A histidine ends the target chain, offering a ring that can pack against a binder and a backbone that can form hydrogen bonds. It shares the site considered here with several loop phenylalanines and strand lysines. The target was a LiaF domain-containing protein from Nonomuraea, possibly just one domain of it, and the binder was a 119-residue nanobody.

Target sequence: MSASRRPAAIERQVIHSKFSKVVRKGRWVASRHTALSAWFGALIIDLSDAVLPGREISIHADAMFSKVIVRVPENAQVVDEGSSLFGKRNVTAGSTGDGPLIRVLGTSRFSKVIVTRGKDDWNLH

Starting nanobody: EVQLVESGGGLVQPGGSLRLSCAASGRTDSIEFIGWFRQAPGQEREFVALIIWSNNITDYSDSAKGRFTISRDNAKNTVYLQMNSLKPEDTGVYFCAARLKDDDYILYWGQGTQVTVSS

The two are predicted to dock like this:
Amino acid sequence: MSASRRPAAIERQVIHSKFSKVVRKGRWVASRHTALSAWFGALIIDLSDAVLPGREISIHADAMFSKVIVRVPENAQVVDEGSSLFGKRNVTAGSTGDGPLIRVLGTSRFSKVIVTRGKDDWNLH
Amino acid sequence: EVQLVESGGGLVQPGGSLRLSCAASGRTDSIEFIGWFRQAPGQEREFVALIIWSNNITDYSDSAKGRFTISRDNAKNTVYLQMNSLKPEDTGVYFCAARLKDDDYILYWGQGTQVTVSS
């Protein structure tokens, strides 16, 4: 009885934005390891309503001349292991409850990477 | 906003040269970078070269390195792409694009100039 309790989970997923704005929101199915690749564009990933594959996931964000926004559940524990060169990272790290552990990795150049909690409107300012 | 006008495209034989120009107007004091991009029929737009306004650092795609040179003139509102040793695979519409410092994802595009490299 080793059949998966759900379809074989997407262990790894790549989401690209190139010269465009890509948005994932609502009850989309997240992978255990998600690679975000943004190049001269914007990537907006909302995990607050997403279907998560377990209690620990990783987001590997590689960005060049881009803006990357990741929204996490209010109760998520966020660990920031990413870095930037000539850009900004604004990552809400730390533990805030018993929610999923979300590791944020990757490198960015000339980019802004934002990881925030809840439903705040990230388009203001 | 910023407005961009390209010029200098044309028909050239393999091994030839062309110089493209990109004249910027409008909010030119807010430019973060200006770059050149190209699009062949049926293909996605691809990066060719850019110049960062604050420090004049340049970057090139692998296909452009050693053959193309991006530069600015003394008036600083015009960017050039000198293209040497042109190949048929360089054929396409060449666009200049700018991003402003205001931290959005919008690129301001010119209308493009056709470059055709044909034997």

All structures and rankings here were predicted, with no binding measurements behind them. Residues are numbered sequentially along each chain, not by an antibody scheme. Changes were always made in the nanobody, and each design was built on and compared with the best so far, called the reference. The first reference was the starting nanobody, which could not be placed reliably on the target.

## Design 1

Asn56Asp + Asp103Ser ranked far higher and became the reference. The nanobody now adopted a defined pose, with Ser103 in CDR3 grazing target His125 and Asp56 in CDR2 making no lasting contact. Such slight contacts did not explain the gain, and neither change could be credited alone.

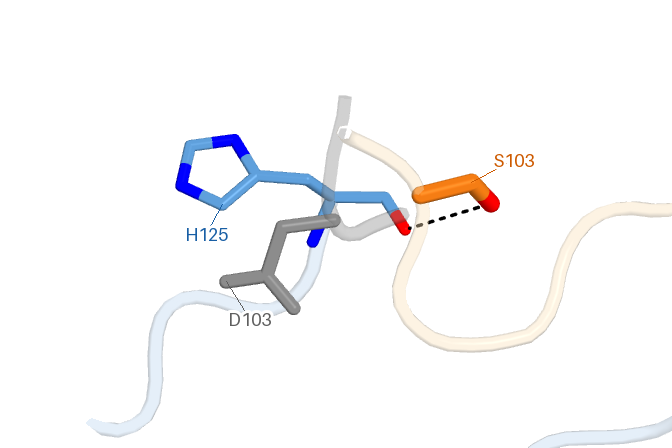
Asp103Ser near target His125, with the old binder laid onto the new pose; old side chains are gray, new ones orange and target residues blue. The close-ups each come from a single predicted structure, whose polar contacts are dashed; the text goes by what most predictions agree on, which may be fewer bonds.

## Design 2

Asp56Gly + Lys101Asp + Ile106Asn ranked lower and was dropped. None of these positions had held a steady contact, and only Asp101 gained any, forming salt bridges with target Lys88 and Lys112. Binder Tyr105 picked up target Lys67, and binder Leu107 target Phe40. However, binder Asp104 lost its packing and salt bridge with Lys67, and binder Ile57 left target Phe110. The new charge pairs may have come at the expense of a better arrangement.

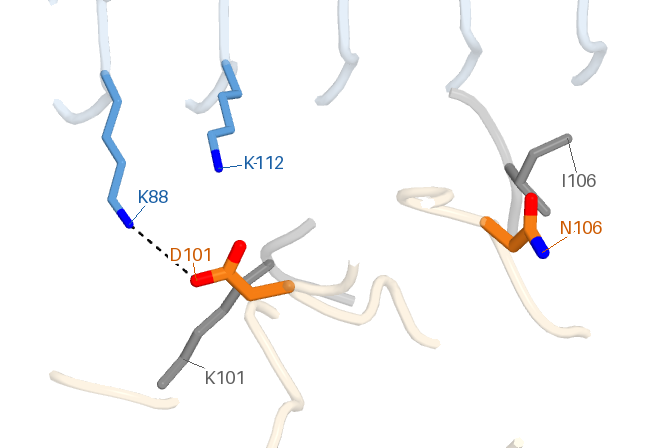
Lys101Asp + Ile106Asn with target Lys88 and Lys112, the old binder laid onto the new pose.

## Design 3

With Phe33Tyr + Asp59Arg + Arg99Tyr, the ranking fell and the pose became uncertain. In the reference, Phe33 in CDR1 lay against target Phe40 and Phe65, while Arg99 in CDR3 packed against Phe65 and hydrogen-bonded to its backbone. Asp59 in CDR2 touched target Phe110 and formed a salt bridge with target Arg109. Reversing that charge could have introduced repulsion, though either tyrosine might also have fitted poorly.

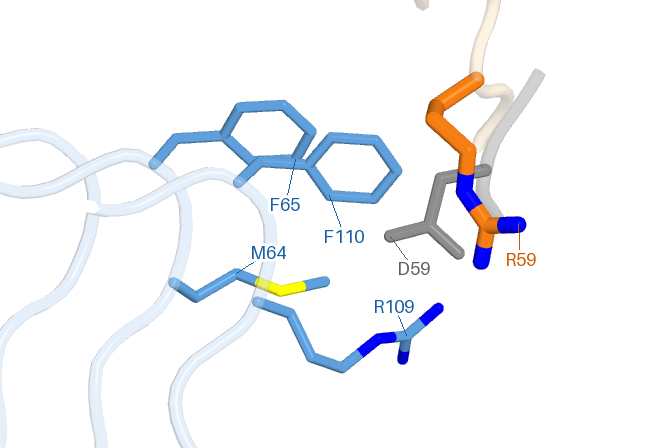
Asp59Arg with target Met64, Phe65, Arg109 and Phe110.

## Design 4

Asp56Gly + Ile57Arg + Ile106Phe ranked far lower, with no dependable pose. Of the replaced residues, only Ile57 had steadily touched the target, at Phe86 and Phe110. A long, charged arginine may have suited those rings less well, but its effect could not be separated from the others.

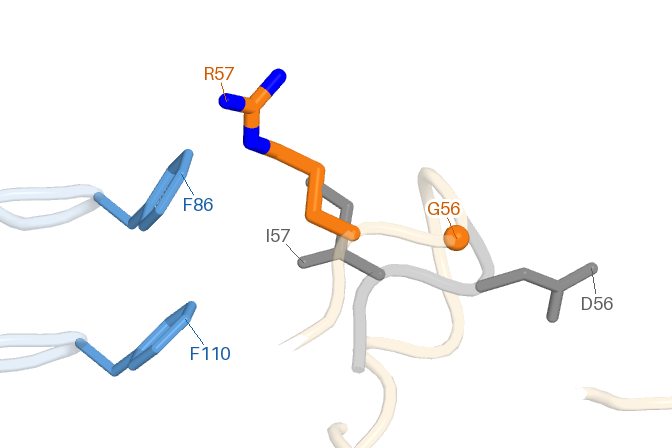
Ile57Arg + Asp56Gly with target Phe86 and Phe110.

## Design 5

Ile52Gln + Tyr105Phe + Ile106Val also ranked far lower and could not be placed reliably. Ile52 in CDR2 had rested on target Phe110, and Tyr105 in CDR3 had covered target Ser20, Lys21, Gly41 and Ala42. Glutamine made a nonpolar contact position polar, while phenylalanine removed a hydroxyl beside a partly polar surface. Either could have mattered.

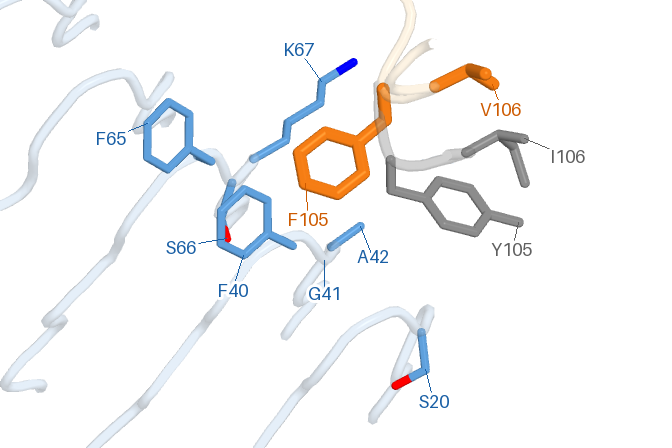
Tyr105Phe + Ile106Val with target residues including Ser20, Gly41, Ala42 and Lys67.

## Design 6

Phe33Arg + Ile52Tyr + Leu107Ile ended far below the reference, without a settled pose. All three original side chains had met target rings: Phe33 at Phe40 and Phe65, Ile52 at Phe110, and Leu107 at Phe19. Added charge, extra bulk and altered branching could each have disturbed this packing.

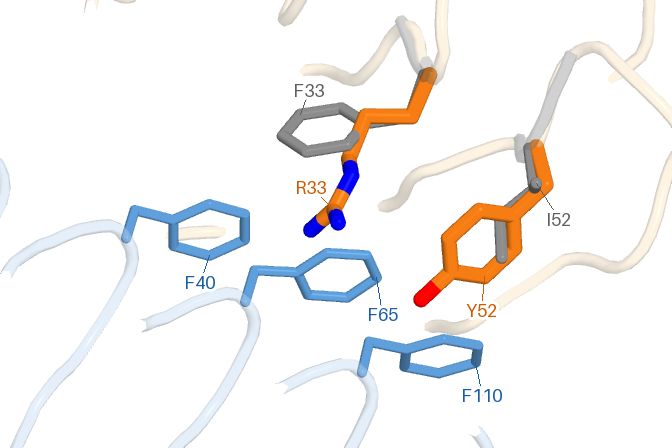
Phe33Arg + Ile52Tyr with target Phe40, Phe65 and Phe110, the variant laid onto the reference pose.

## Design 7

For Phe33Val + Arg99Tyr + Asp104Leu, the ranking was far lower and the placement unreliable. Asp104 had packed against target Lys67 and His125, paired with the lysine's charge and hydrogen-bonded to the histidine's backbone. Leucine could make neither a salt bridge nor a side-chain hydrogen bond. The residues that had packed against target Phe65 from positions 33 and 99 were replaced too, leaving several plausible causes.

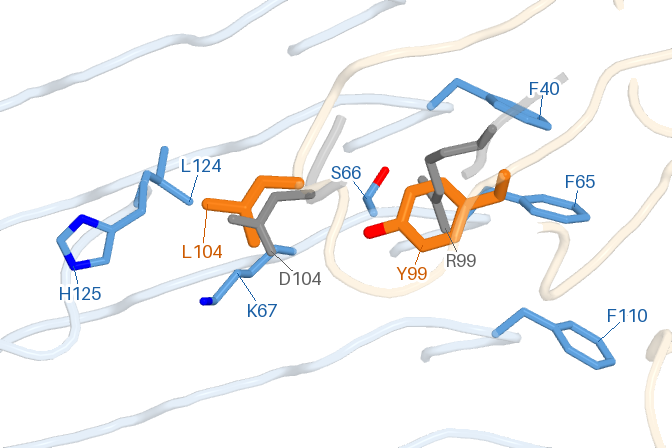
Asp104Leu + Arg99Tyr with target residues including Phe65, Lys67 and His125.

## Design 8

Leu50Phe + Ile57Tyr + Tyr105Phe ranked lower, and the pose shifted. Leu50 in CDR2 had touched target Phe40 and Phe65, whereas the larger Phe50 met Met64, Phe65 and Phe110. Tyr57 only brushed target Arg109, and Phe105 left the tyrosine's patch for target Lys67.

Binder Arg99 gained a hydrogen bond to the target's Phe110 backbone, and binder Asp104 a salt bridge with target Lys112. These apparently did not make up for what was lost, including Asp104's packing against target His125 and Leu107's against target Phe19.

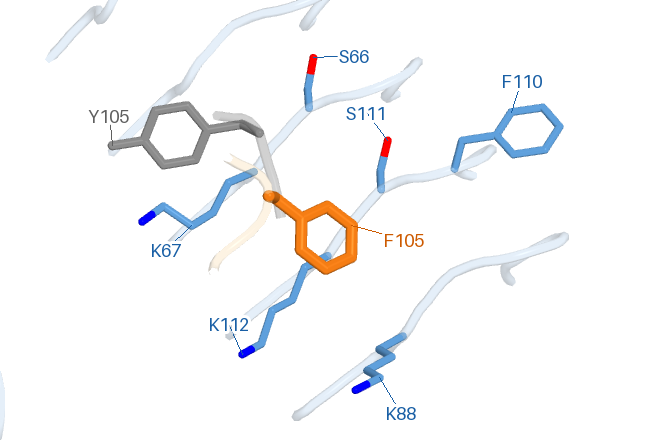
Tyr105Phe with target residues including Ser66, Lys67 and Lys112, the old binder laid onto the new pose.

## Design 9

Phe33Met + Tyr105Met + Leu107Tyr ranked far lower and yielded no trustworthy pose. Flexible methionines replaced the rings that had lain against target Phe40 and Phe65 and the patch around Gly41, while a larger residue took the place beside target Phe19. Hydrophobic character alone seemed insufficient to preserve the fit.

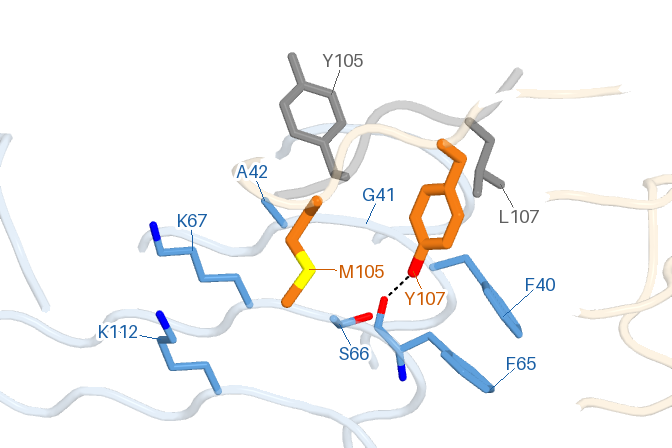
Tyr105Met + Leu107Tyr with target residues including Phe40, Gly41 and Ala42.

## Design 10

A far lower ranking followed Phe33Leu + Ile57Tyr + Asp104Gly, and the pose was again unresolved. Glycine removed the carboxylate that had paired with target Lys67 and probably loosened CDR3. The other changes reshaped side chains that had rested on target phenylalanines.

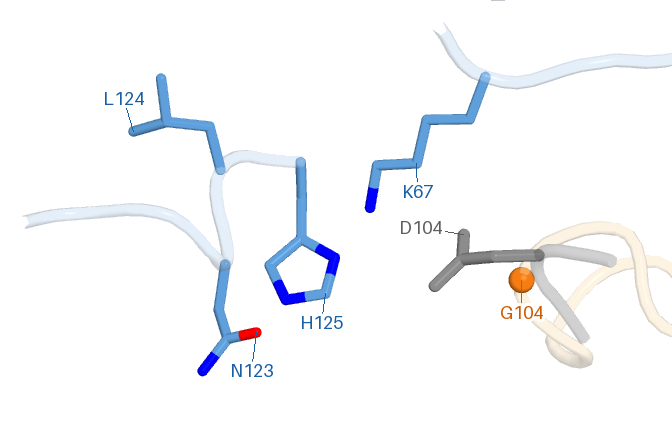
Asp104Gly with target Lys67, Asn123, Leu124 and His125.

## Design 11

Phe33Leu + Arg99Thr + Leu107Ile ranked far lower, with no clear placement. Threonine was probably too short to reproduce arginine's hydrogen bond to the target's Phe65 backbone. Leu33 offered that residue no aromatic partner, and Ile107 changed the shape that had faced target Phe19.

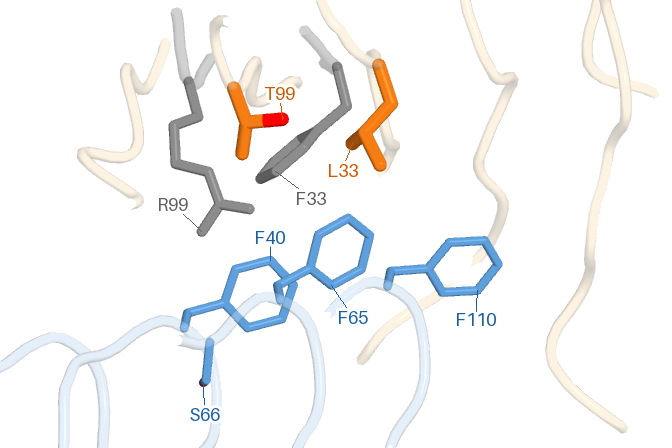
Phe33Leu + Arg99Thr with target Phe40, Phe65, Ser66 and Phe110.

## Design 12

Leu50Arg + Tyr105Phe fell far below the reference and lost the defined pose. Arginine put a charge where leucine had nestled against target Phe40 and Phe65, a likely penalty. Yet every design carrying Tyr105Phe had ranked lower, so the missing hydroxyl remained a possible cause.

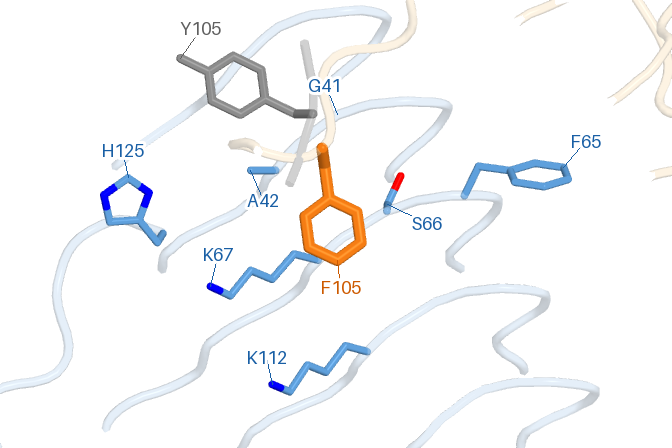
Tyr105Phe with target residues including Gly41, Ala42, Lys67 and His125.

## Design 13

Phe33Pro + Asp102Phe + Leu107Gly ranked far lower, leaving the binder's position in doubt. Asp102 had only skimmed target His125. The other changes seemed more disruptive, removing the ring against target Phe40 and Phe65 and the side chain against target Phe19, while also altering backbone flexibility.

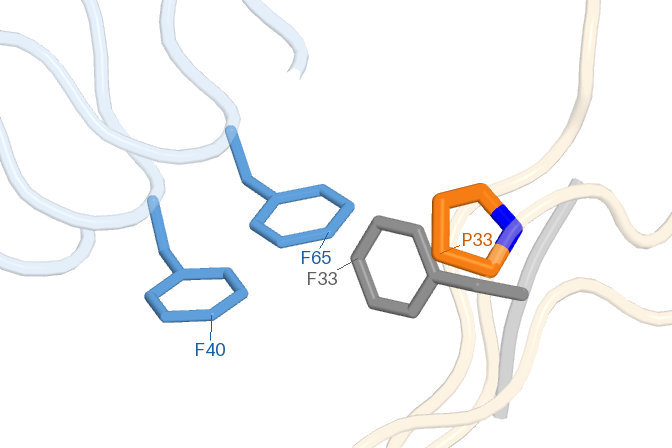
Phe33Pro with target Phe40 and Phe65, the variant laid onto the reference pose.

## Design 14

Asp59Val + Lys101Arg + Asp104Gln ranked higher, replacing Design 1 as the reference. Val59 gave up the salt bridge with target Arg109 but packed against Phe65 as well as Phe110. Binder Ile52 also reached Phe65, while Ile57 left Phe110. Gln104 exchanged the salt bridge with target Lys67 for a hydrogen bond and lost the His125 contacts, and Arg101 stayed unengaged. Better nonpolar packing may have outweighed the losses; evidently neither salt bridge was indispensable.

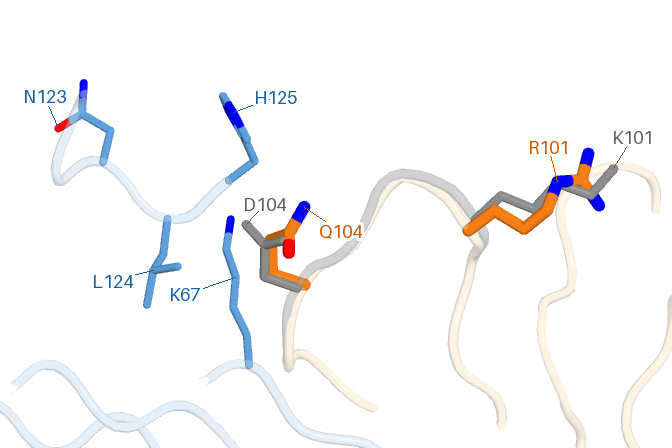
Asp104Gln + Lys101Arg with target Lys67, Asn123, Leu124 and His125.

## Design 15

Glu32Lys + Ile57Val + Gln104Asp ranked higher than that reference and took its place. The restored Asp104 regained the salt bridge with target Lys67 and the hydrogen bonds to the His125 backbone, and it touched target Leu124. Binder Ser103 now hydrogen-bonded to that backbone too, and Tyr105 packed against His125.

Position 32 in CDR1 made no steady contact before or after, Val57 lost target Phe86, and Ile52 left target Phe65. The closer hold on the target's tail was the likeliest benefit, although no design isolated it.

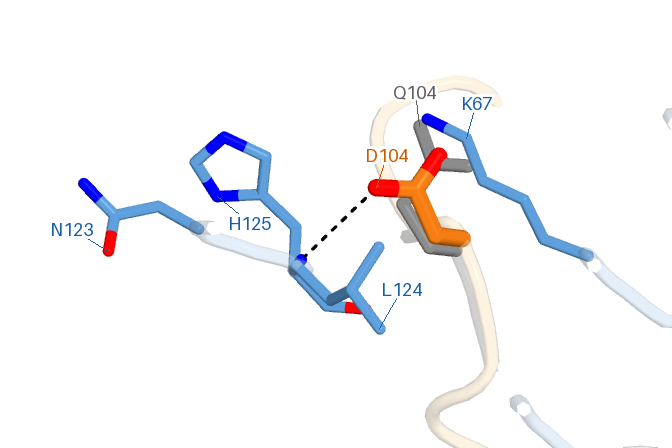
Gln104Asp with target Lys67, Asn123, Leu124 and His125.

## Design 16

Leu50Phe + Val57Arg + Ser103Val ranked far lower. Phe50 kept leucine's partners, target Phe40 and Phe65, while Arg57 reached target Phe86 and framework Phe47 gained target Met64. But Val103 lost serine's hydrogen bond to the target's His125 backbone, and Tyr105 slipped off that histidine. Extra packing elsewhere apparently could not compensate.

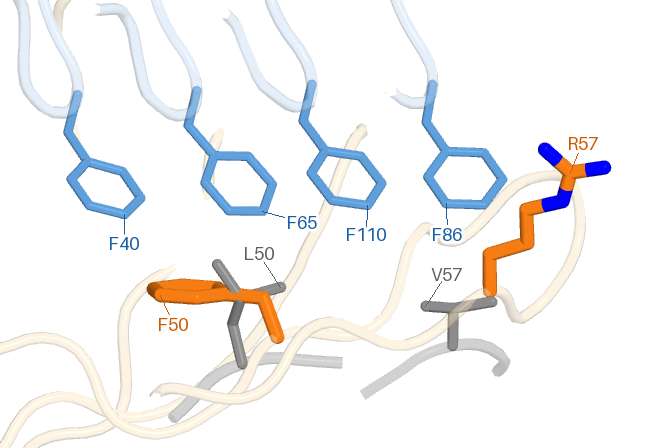
Leu50Phe + Val57Arg with target Phe40, Phe65, Phe86 and Phe110.

## Design 17

With Phe33Met + Ser103Tyr + Asp104Leu, the design ranked far lower. Met33 kept target Phe40 but lost Phe65, and Tyr103 found no steady partner. Leu104 still lay against target Lys67, without the salt bridge or the contacts with Leu124 and His125. Both the aromatic packing and the polar network had thinned, which probably explained the drop.

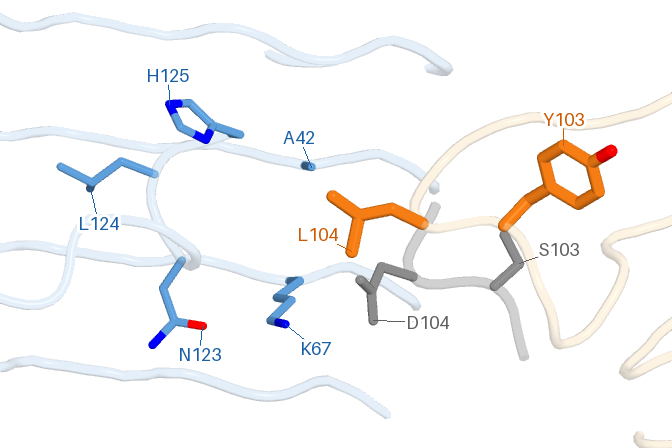
Asp104Leu + Ser103Tyr with target residues including Lys67, Leu124 and His125.

## Design 18

Val57Ile + Arg101Glu ranked about level with the reference, which was kept. Neither position held a steady target contact before or after, consistent with even a charge reversal making little difference.

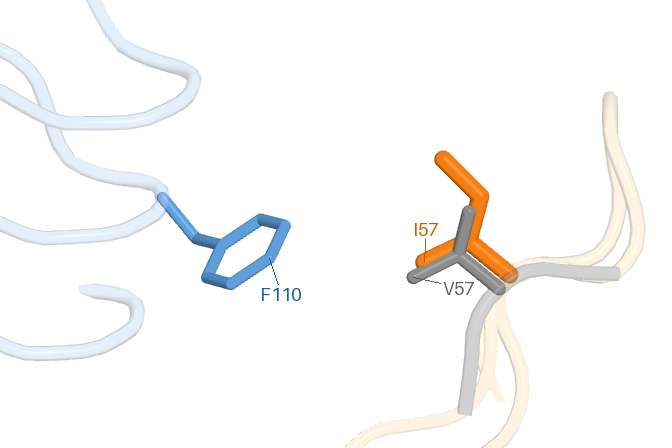
Val57Ile with target Phe110.

## What the predictions favored

Design 15 was the best overall and ranked far higher than the start, with a moderately confident predicted interface. It carried Glu32Lys + Asn56Asp + Ile57Val + Asp59Val + Lys101Arg + Asp103Ser.

Final nanobody: EVQLVESGGGLVQPGGSLRLSCAASGRTDSIKFIGWFRQAPGQEREFVALIIWSNDVTVYSDSAKGRFTISRDNAKNTVYLQMNSLKPEDTGVYFCAARLRDSDYILYWGQGTQVTVSS

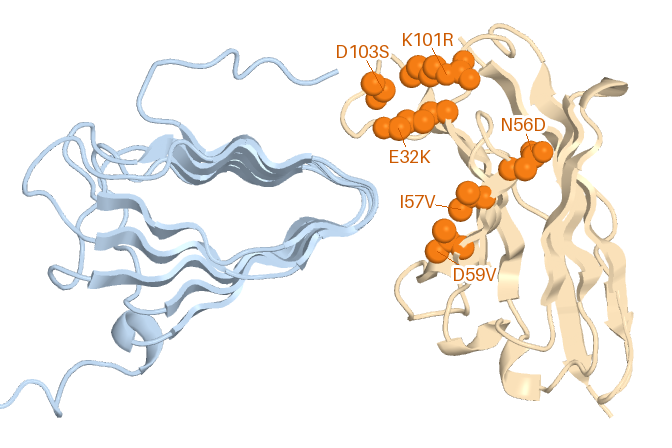
The final complex, with the target pale blue, the binder pale orange and side chains that differ from the start as orange spheres.

The predictions favored well-fitted nonpolar side chains against the target's phenylalanines. Binder Phe33 and Leu50 met Phe40 and Phe65, Ile52 and Val59 met Phe110, and Leu107 met Phe19. The framework helped, with Phe37 and Phe47 on target Phe40, Phe37 and Trp109 on target Phe19, and Glu44 paired with target Lys18.

In CDR3, they favored a long hydrogen-bond donor, Arg99, for the target's Phe65 backbone, and small polar Ser103 and acidic Asp104 for the His125 backbone and Lys67. Glutamine was also workable at 104. Tyr105 spanned the patch around target Gly41 and the tail, with Ile106 also against His125.

The changes to avoid were replacements of binder Phe33, Arg99, Tyr105 or Leu107, bulk or charge at 50, and large or nonpolar residues at 103 and nonpolar ones at 104. All appeared only in lower-ranked designs, though always alongside other changes. Positions 57 and 101 tolerated some variation, and new contacts were not favored when they came with a weaker hold on the target's phenylalanines or tail.